# Antibody Fv mutations against an eL8/eL30/eS12/Gadd45 domain protein

The target was a ribosomal protein eL8/eL30/eS12/Gadd45 domain-containing protein from Eubacteriales.

Target sequence: MQKSKFRSYMGFAARSKNIQVGYNTALVLIANKKVKLLLIAEDVGDNTKKKLTQKCVTNNIKYRVFGKASELSHMTGNVDKGVFAIMDKEFAESICKEIDLIQSEREVSNGS

Starting Fv, numbered sequentially along each chain: VH: EVQLVQSGAEVKKPGESLKISCKGSGYDFSIFNLGWVRQMPGKGLEWMGYILLLQDETRYSEKFKVQVTISADKSISTAYLQWSSLKASDTAMYYCARHLIKSIPGQYFRVWGQGTLVTVSS VL: DIVMTQTPLSLSVTPGQPASISCRSSQSLVDSDGDTFLHWYLQKPGQSPQLLIYEGSNRASGVPDRFSGSGSGTDFTLKISRVEAEDVGVYYCMQTFNRQHTFGQGTKVEIK

Co-folded model of the target and the binder:
Amino acid sequence: MQKSKFRSYMGFAARSKNIQVGYNTALVLIANKKVKLLLIAEDVGDNTKKKLTQKCVTNNIKYRVFGKASELSHMTGNVDKGVFAIMDKEFAESICKEIDLIQSEREVSNGS
Amino acid sequence: EVQLVQSGAEVKKPGESLKISCKGSGYDFSIFNLGWVRQMPGKGLEWMGYILLLQDETRYSEKFKVQVTISADKSISTAYLQWSSLKASDTAMYYCARHLIKSIPGQYFRVWGQGTLVTVSS
Amino acid sequence: DIVMTQTPLSLSVTPGQPASISCRSSQSLVDSDGDTFLHWYLQKPGQSPQLLIYEGSNRASGVPDRFSGSGSGTDFTLKISRVEAEDVGVYYCMQTFNRQHTFGQGTKVEIK
């Protein structure tokens, strides 16, 4: 249910051309402060995550590490992509909220 | 399940060194940020700093940046708060806390350790 | 640094009655994208703090709907629609707008 909202937002963002994909494209867009949310798949290599997230921190760009590259690629009509730059503020906000809800539910047991 | 488990209470004398620990479990320790919060007896919460484990960077509160060292050992999923020379005014409860994956500045603490009481008296 | 001021510092409430806690910042906690960097925590007696509200108005997972956060700019409010015995403790606001995160002084809530 929540996962289907995430998939819907990702699909809509991709079909409306509000997602740019790929590591090198993301680096350029982060440096130009055009990214509203950088989504990095969990199974991307550690050095790639480190480099991209360091750039995000430097440029005050929101990021999330979430999902598998194969699934995210499929949702957005891509193949073998692990890095997704969401360029629209409203899509970015909706996608962040869904990711945070899903992750919070995974972590609810810590308070017991 | 996600947990942060801190090392036990400490009783020390002024001038002694101390390193307390915070061990994370139930999640990928290396991709989340982890912060430290001080609470002096009868007082409120004070943010001390955090370590950005994915970026391998540390950020300190200006108040604390020369007083403590924040570090981590990712291989054992453990973060540390360390003093080289304790003062009586360091007597406090110390919490570690982890946020959901977020970029700075929007950090907030979702998961908290149980706290480590440090007592420094002569 | 951003100064966070809570009022009142102490509040005594009859069970079942509403409570309201104010948090004022020395500068805006809302960025140019409209994102809010103000969070609320509860520390029950003898316990670690727990997250109640994040980013101004979002309830953390597992937090009852009698808790709500509102406000913008420099003025924020935490409301409890009907206070229960389990709501006793110290409430803190926290800003994460900049690198020097700061807490308010805390508001102690007691039952009459």
């Amino acid at each position: 249910m929540q996962k289907s909202k995430f998939r819907s937002y990702m699909g809509f963002a991709a079909r409306s051309k509000n997602i740019q994909v790929g590591y090198n494209t993301a680096l350029v867009l982060i440096a130009n402060k055009k990214v509203k949310l950088l989504l990095i798949a969990e199974d991307v290599g550690d050095n790639t995550k480190k480099k991209l997230t360091q750039k995000c921190v430097t440029n005050n760009i929101k990021y999330r590490v979430f999902g598998k590259a194969s699934e995210l690629s499929h949702m957005t009509g891509n193949v073998d992509k692990g890095v997704f730059a969401i360029m629209d503020k409203e899509f970015a906000e909706s996608i962040c909220k869904e990711i945070d809800l899903i992750q919070s539910e995974r972590e609810v047991s810590n308070g017991s | 399940e996600v947990q942060l488990v801190q090392s036990g209470a400490e009783v020390k004398k002024p001038g002694e060194s101390l390193k307390i620990s915070c061990k994370g479990s139930g999640y990928d320790f290396s991709i989340f940020n982890l912060g430290w919060v001080r609470q002096m007896p009868g007082k409120g919460l004070e943010w001390m700093g955090y370590i950005l484990l994915l970026q391998d960077e540390t950020r300190y509160s200006e108040k604390f940046k020369v007083q403590v060292t924040i570090s981590a050992d990712k291989s054992i999923s453990t973060a540390y708060l360390q003093w080289s020379s304790l003062k009586a005014s360091d007597t406090a409860m110390y919490y570690c806390a982890r946020h959901l994956i977020k970029s700075i500045p929007g950090q907030y603490f979702r998961v908290w350790g149980q706290g480590t009481l440090v007592t420094v008296s002569s | 640094d951003i100064v966070m001021t809570q009022t009142p510092l102490s509040l005594s409430v009859t069970p079942g009655q509403p409570a309201s806690i104010s948090c004022r910042s020395s500068q805006s906690l809302v960025d140019s994208d409209g994102d809010t960097f103000l969070h609320w925590y509860l520390q029950k007696p003898g316990q670690s703090p727990q997250l109640l509200i994040y980013e101004g108005s979002n309830r953390a997972s597992g937090v009852p709907d009698r808790f709500s956060g509102s406000g913008s700019g420099t003025d924020f409010t935490l409301k409890i629609s009907r206070v229960e015995a389990e709501d006793v403790g110290v409430y803190y606001c926290m800003q994460t707008f900049n690198r020097q995160h700061t807490f308010g002084q805390g508001t102690k809530v007691e039952i009459k």

All structures were predicted, and every effect described reflects a model's assessment of the interface rather than a measurement.

## Round 1: VH R98Y / VL D33N

VH Arg98 in CDR-H3 formed a salt bridge with target Glu107, while VL Asp33 in CDR-L1 lay against target Lys89 and made a backbone hydrogen bond with it. With tyrosine and asparagine in their places, the design was predicted to bind far worse than the start, which remained the running best. It could not be placed confidently on the target. Losing the salt bridge was a plausible cause, though neither mutation was tested alone.

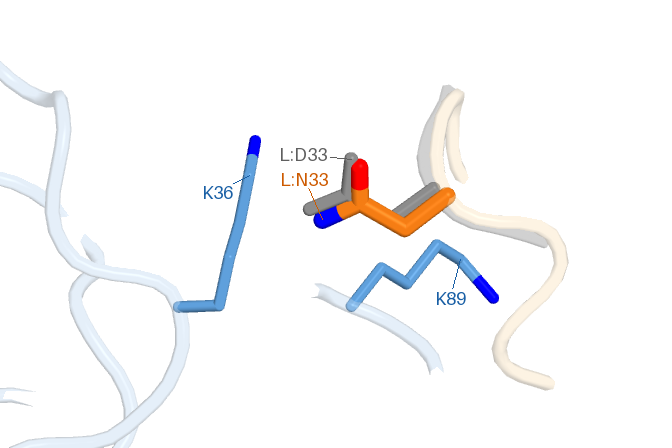
VL D33N overlaid on the earlier pose near target Lys36 and Lys89, with the old side chain gray, the new one orange and target residues blue. In every panel, a dashed line is a polar contact in that particular model; the text goes by what most predictions agree on, which may be fewer bonds.

## Round 2: VH L54Y/Q55H

In CDR-H2, VH Leu54 rested on Lys49 and Thr53 of a target helix. VH Gln55 hydrogen-bonded to target Thr53 and Tyr63 and made a backbone hydrogen bond with target Gln54. The modelled interface deteriorated sharply when both became aromatic, leaving no reliable pose. Rigid rings may have fitted poorly against the helix.

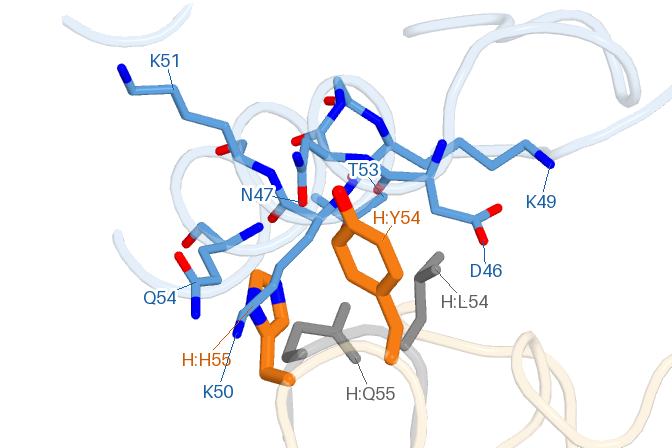
VH L54Y/Q55H overlaid on the earlier pose, beside target Lys49, Lys50, Thr53 and Gln54.

## Round 3: VH L54D

Aspartate alone replaced the leucine that touched target Lys49 and Thr53. By the model, this variant was far less likely to bind, and its placement was uncertain. Despite the nearby lysines, the site probably suited a nonpolar side chain, since much of a lysine is hydrocarbon and shielding a carboxylate from water is costly.

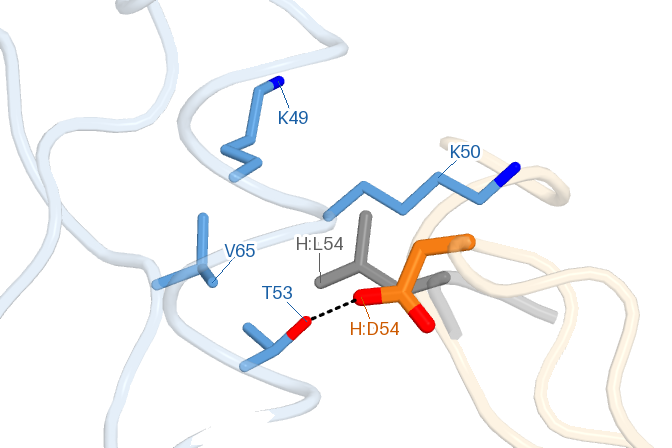
VH L54D with target Lys49, Lys50, Thr53 and Val65.

## Round 4: VH Q55R/K102G

Arginine replaced VH Gln55, the partner of target Thr53 and Tyr63, and glycine replaced VH Lys102 in CDR-H3, which lay against the likewise positive target Arg64. Predicted binding was much worse. No dependable complex emerged, and this round alone could not separate the two effects.

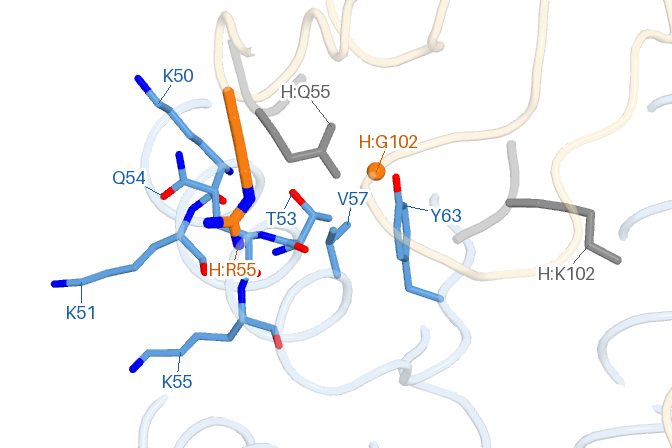
VH Q55R/K102G overlaid on the earlier pose, with target Thr53, Gln54, Val57 and Tyr63.

## Round 5: VH K102V / VL S61H

VH Lys102, beside target Arg64, became valine. VL Ser61 in CDR-L2, which grazed target Ser104 and Val108, became histidine. The modelled interface was about as good as before, so neither mutation was kept. The histidine made fuller contact with those residues, while the valine only brushed target Tyr63 and Arg64. Either the added contact and the relief of charge repulsion mattered little, or opposing effects cancelled.

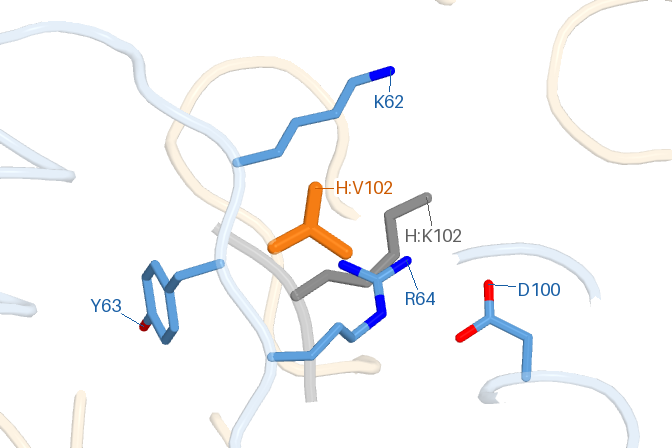
VH K102V with target Lys62, Tyr63, Arg64 and Asp100.

## Round 6: VH L52R

VH Leu52 in CDR-H2 had no consistent target contact. With arginine there, the design was predicted to bind worse and had no trustworthy pose. A long, charged side chain may have been hard to accommodate near target Val57, or may have disturbed its own loop.

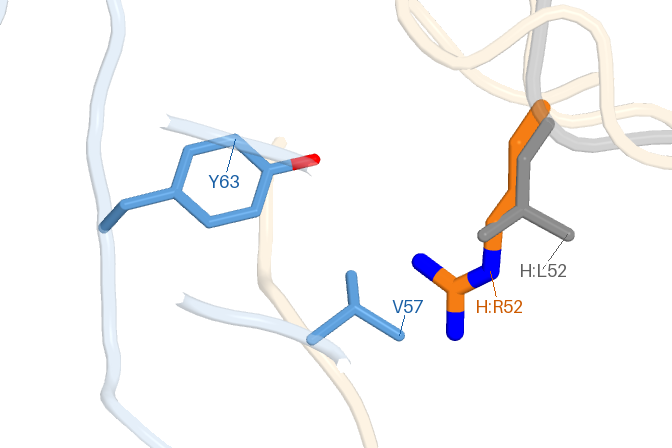
VH L52R with target Val57 and Tyr63.

## Round 7: VL D33G/D35E

These CDR-L1 mutations replaced VL Asp33, which touched target Lys89, and VL Asp35, which formed a salt bridge with target Lys62. The model judged binding less likely and left the new contacts unresolved. Glycine may have loosened the loop, or the longer glutamate may have misplaced its charge.

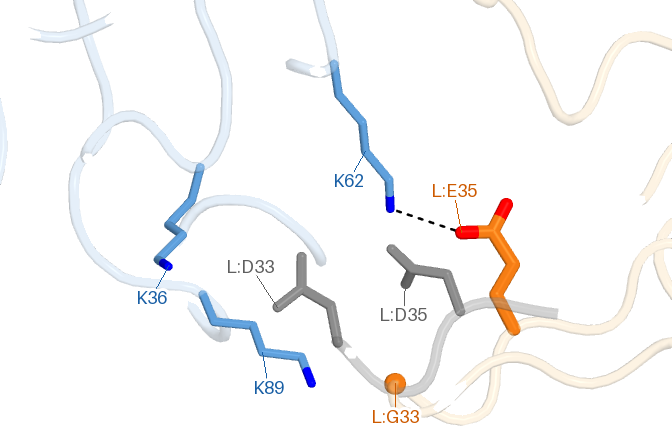
VL D33G/D35E with target Lys36, Lys62 and Lys89.

## Round 8: VH L52M

Methionine replaced VH Leu52, which lacked a regular partner on the target. Predicted binding was essentially unchanged, and leucine stayed. Methionine found no lasting contact either. Compared with arginine, it suggested that the position tolerated an uncharged, hydrophobic substitute more readily.

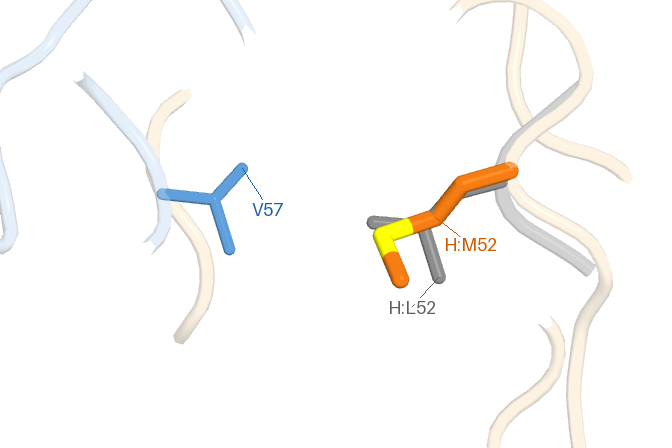
VH L52M with target Val57.

## Round 9: VH L100I/Y108M

In CDR-H3, VH Leu100 lightly touched target Ser104 and Glu107, while VH Tyr108 made no persistent contact. With isoleucine and methionine substituted, the modelled interface deteriorated. The pose was too uncertain to interpret, but either mutation could have altered the loop's shape.

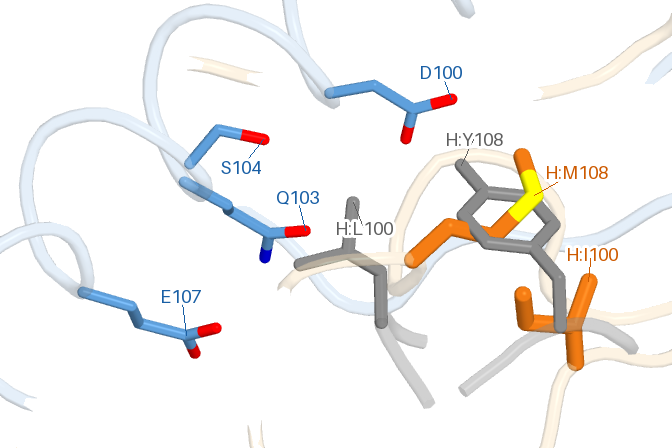
VH L100I/Y108M overlaid on the earlier pose, near target Asp100, Gln103, Ser104 and Glu107.

## Round 10: VH Y108F

This mutation removed only the hydroxyl of VH Tyr108, a residue with no firm hold on the target. The variant was far less likely to bind, by the model, and could not be positioned reliably. The interface contacts did not explain this; perhaps the hydroxyl supported the antibody's own structure.

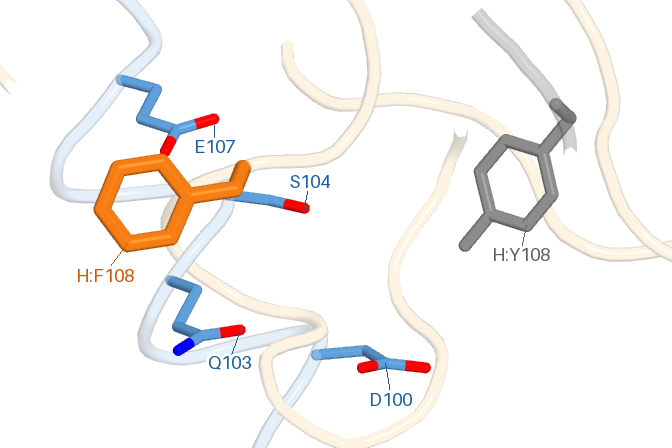
VH Y108F overlaid on the earlier pose, near target Asp100, Gln103, Ser104 and Glu107.

## Round 11: VH K102G / VL R99N

Glycine replaced VH Lys102 next to target Arg64, and asparagine replaced VL Arg99, a CDR-L3 residue without stable target contacts. The modelled interface improved, and this variant became the running best.

VH Gly102 only skimmed target Tyr63, and VL Asn99 remained unengaged. Nearby, VH Ser103 gained a hydrogen bond to the backbone of target Tyr63, and VH Pro105 took over its contact with target Lys62. VL Asp33 lost its packing against target Lys89. Glycine may have both relieved repulsion and let the loop settle against the target strand, since valine had removed the same charge without a net gain. Both rounds included a VL mutation, however, so the credit remained uncertain.

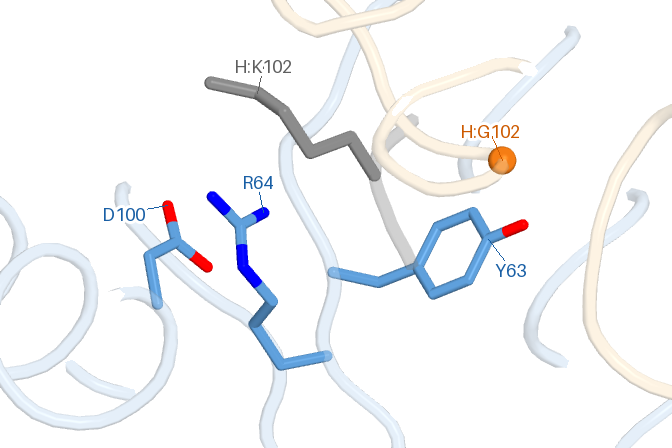
VH K102G with target Tyr63, Arg64 and Asp100.

## Round 12: VH Q55R

In the new running best, VH Gln55 kept its hydrogen bonds with target Thr53, Gln54 and Tyr63 and also touched target Val57. Arginine, introduced alone, made predicted binding far worse, with no convincing pose. It probably could not reproduce the bonding of the shorter, neutral amide, which both donates and accepts hydrogen bonds. This mutation could have accounted for the result of round 4.

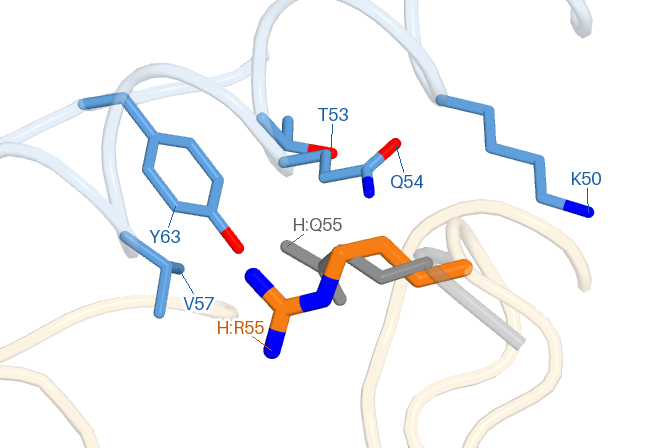
VH Q55R with target Lys50, Thr53, Gln54, Val57 and Tyr63.

## Round 13: VH S103D

VH Ser103 in CDR-H3 sat against target Tyr63 and hydrogen-bonded to its backbone. The aspartate variant was predicted to bind worse. It formed a salt bridge with target Arg64 but gave up the Tyr63 contacts. The new charge pair apparently did not compensate for a small hydroxyl well placed against the strand.

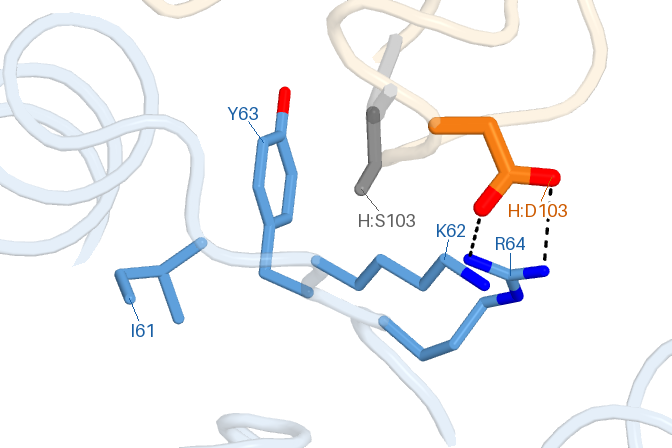
VH S103D with target Ile61, Lys62, Tyr63 and Arg64.

## Round 14: VH Q55H

Histidine replaced VH Gln55, which linked Thr53, Gln54 and Val57 on the target helix with Tyr63 on the target strand. Binding became less likely, by the model. Histidine hydrogen-bonded to target Thr53 and the Gln54 backbone and touched Lys50, but lost Tyr63 and Val57. VH Asp56 also stopped resting against target Lys50. The ring seemed unable to span helix and strand as glutamine had.

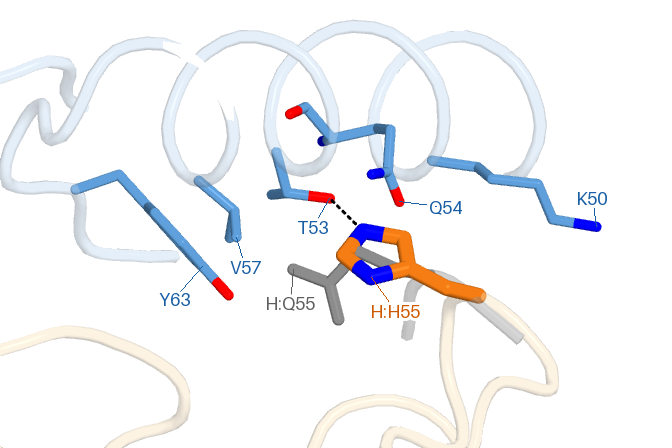
VH Q55H with target Lys50, Thr53, Gln54, Val57 and Tyr63.

## Round 15: VH R110G

VH Arg110 in CDR-H3 hydrogen-bonded to target Ser104. With glycine there, the design was predicted to bind better and became the running best. Glycine had no regular target contact, but VH Leu52 now met target Val57, and VH Ser103 touched target Lys62 and hydrogen-bonded to target Arg64. Removing a bulky, charged side chain may have let the loops seat more favorably.

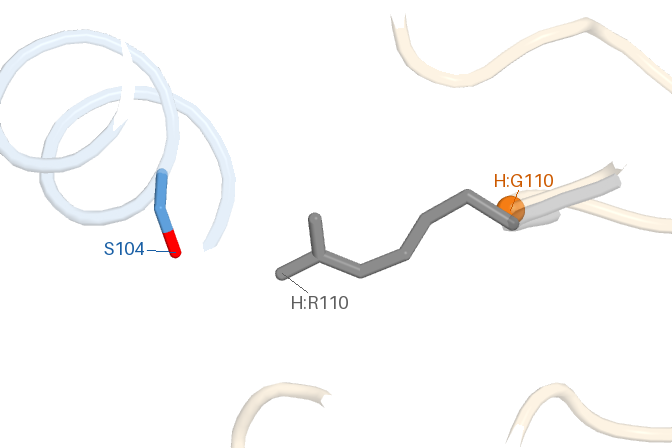
VH R110G with target Ser104.

## Round 16: VL D33E

VL Asp33, which still made a backbone hydrogen bond with target Lys89, was lengthened to glutamate. The modelled interface improved, and the mutation was carried forward. Glutamate kept that bond and added a salt bridge with Lys36 on a target strand, probably because the extra methylene brought its carboxylate within reach.

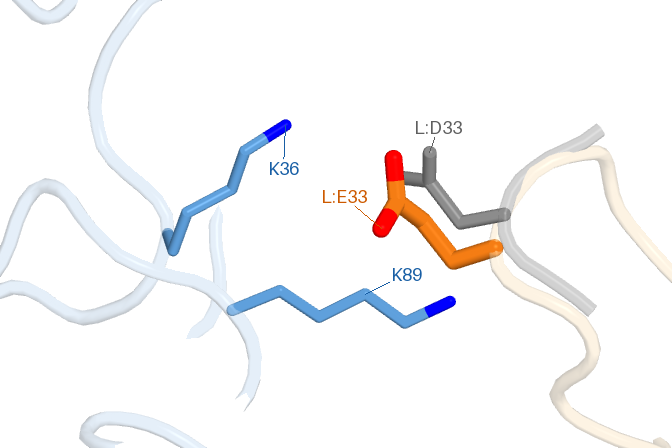
VL D33E with target Lys36 and Lys89.

## The final design: VH K102G/R110G and VL D33E/R99N

The design from round 16 was the best overall. It was predicted to bind far better than the start, although confidence in its modelled interface was moderate.

Final sequence: VH: EVQLVQSGAEVKKPGESLKISCKGSGYDFSIFNLGWVRQMPGKGLEWMGYILLLQDETRYSEKFKVQVTISADKSISTAYLQWSSLKASDTAMYYCARHLIGSIPGQYFGVWGQGTLVTVSS VL: DIVMTQTPLSLSVTPGQPASISCRSSQSLVDSEGDTFLHWYLQKPGQSPQLLIYEGSNRASGVPDRFSGSGSGTDFTLKISRVEAEDVGVYYCMQTFNNQHTFGQGTKVEIK

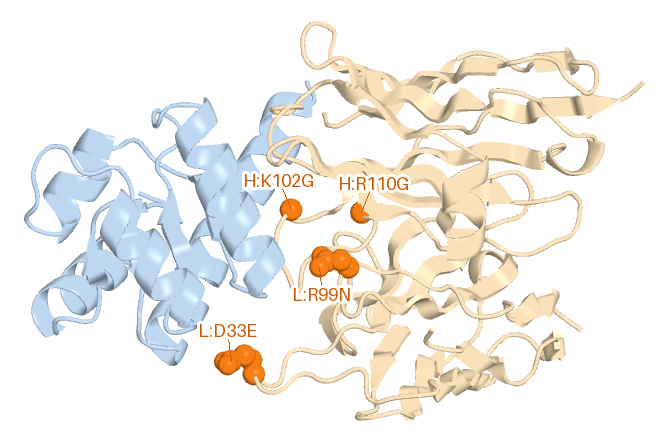
The whole final complex, with the target pale blue, the binder pale orange and side chains that differ from the start as orange spheres.

## What this target wanted from a binder

In CDR-H2, the predictions favored nonpolar VH Leu54 against target Lys49 and Thr53, and the neutral amide of VH Gln55 between target Thr53 and Tyr63. Hydrophobic VH Leu52 rested on target Val57.

In CDR-H3, they favored small residues along the target strand, with VH Gly102 and Ser103 hydrogen-bonding to target Tyr63. These were flanked by nonpolar VH Ile101, Ile104 and Pro105, on target Arg64, Asn60 and Lys62 respectively. Glycine was also preferred to arginine at VH 110.

The favored design met target lysines with acidic side chains: VH Asp56 with Lys50, VL Glu33 with Lys36 and VL Asp35 with Lys62. VH Arg98 paired with target Glu107, which VH Val2 also touched.

The predictions argued against arginine at VH 52 or 55, histidine at VH 55, aspartate at VH 54 or 103, and removing the hydroxyl of VH Tyr108. A new salt bridge appeared to help when it preserved an existing hydrogen bond, but not when it displaced one.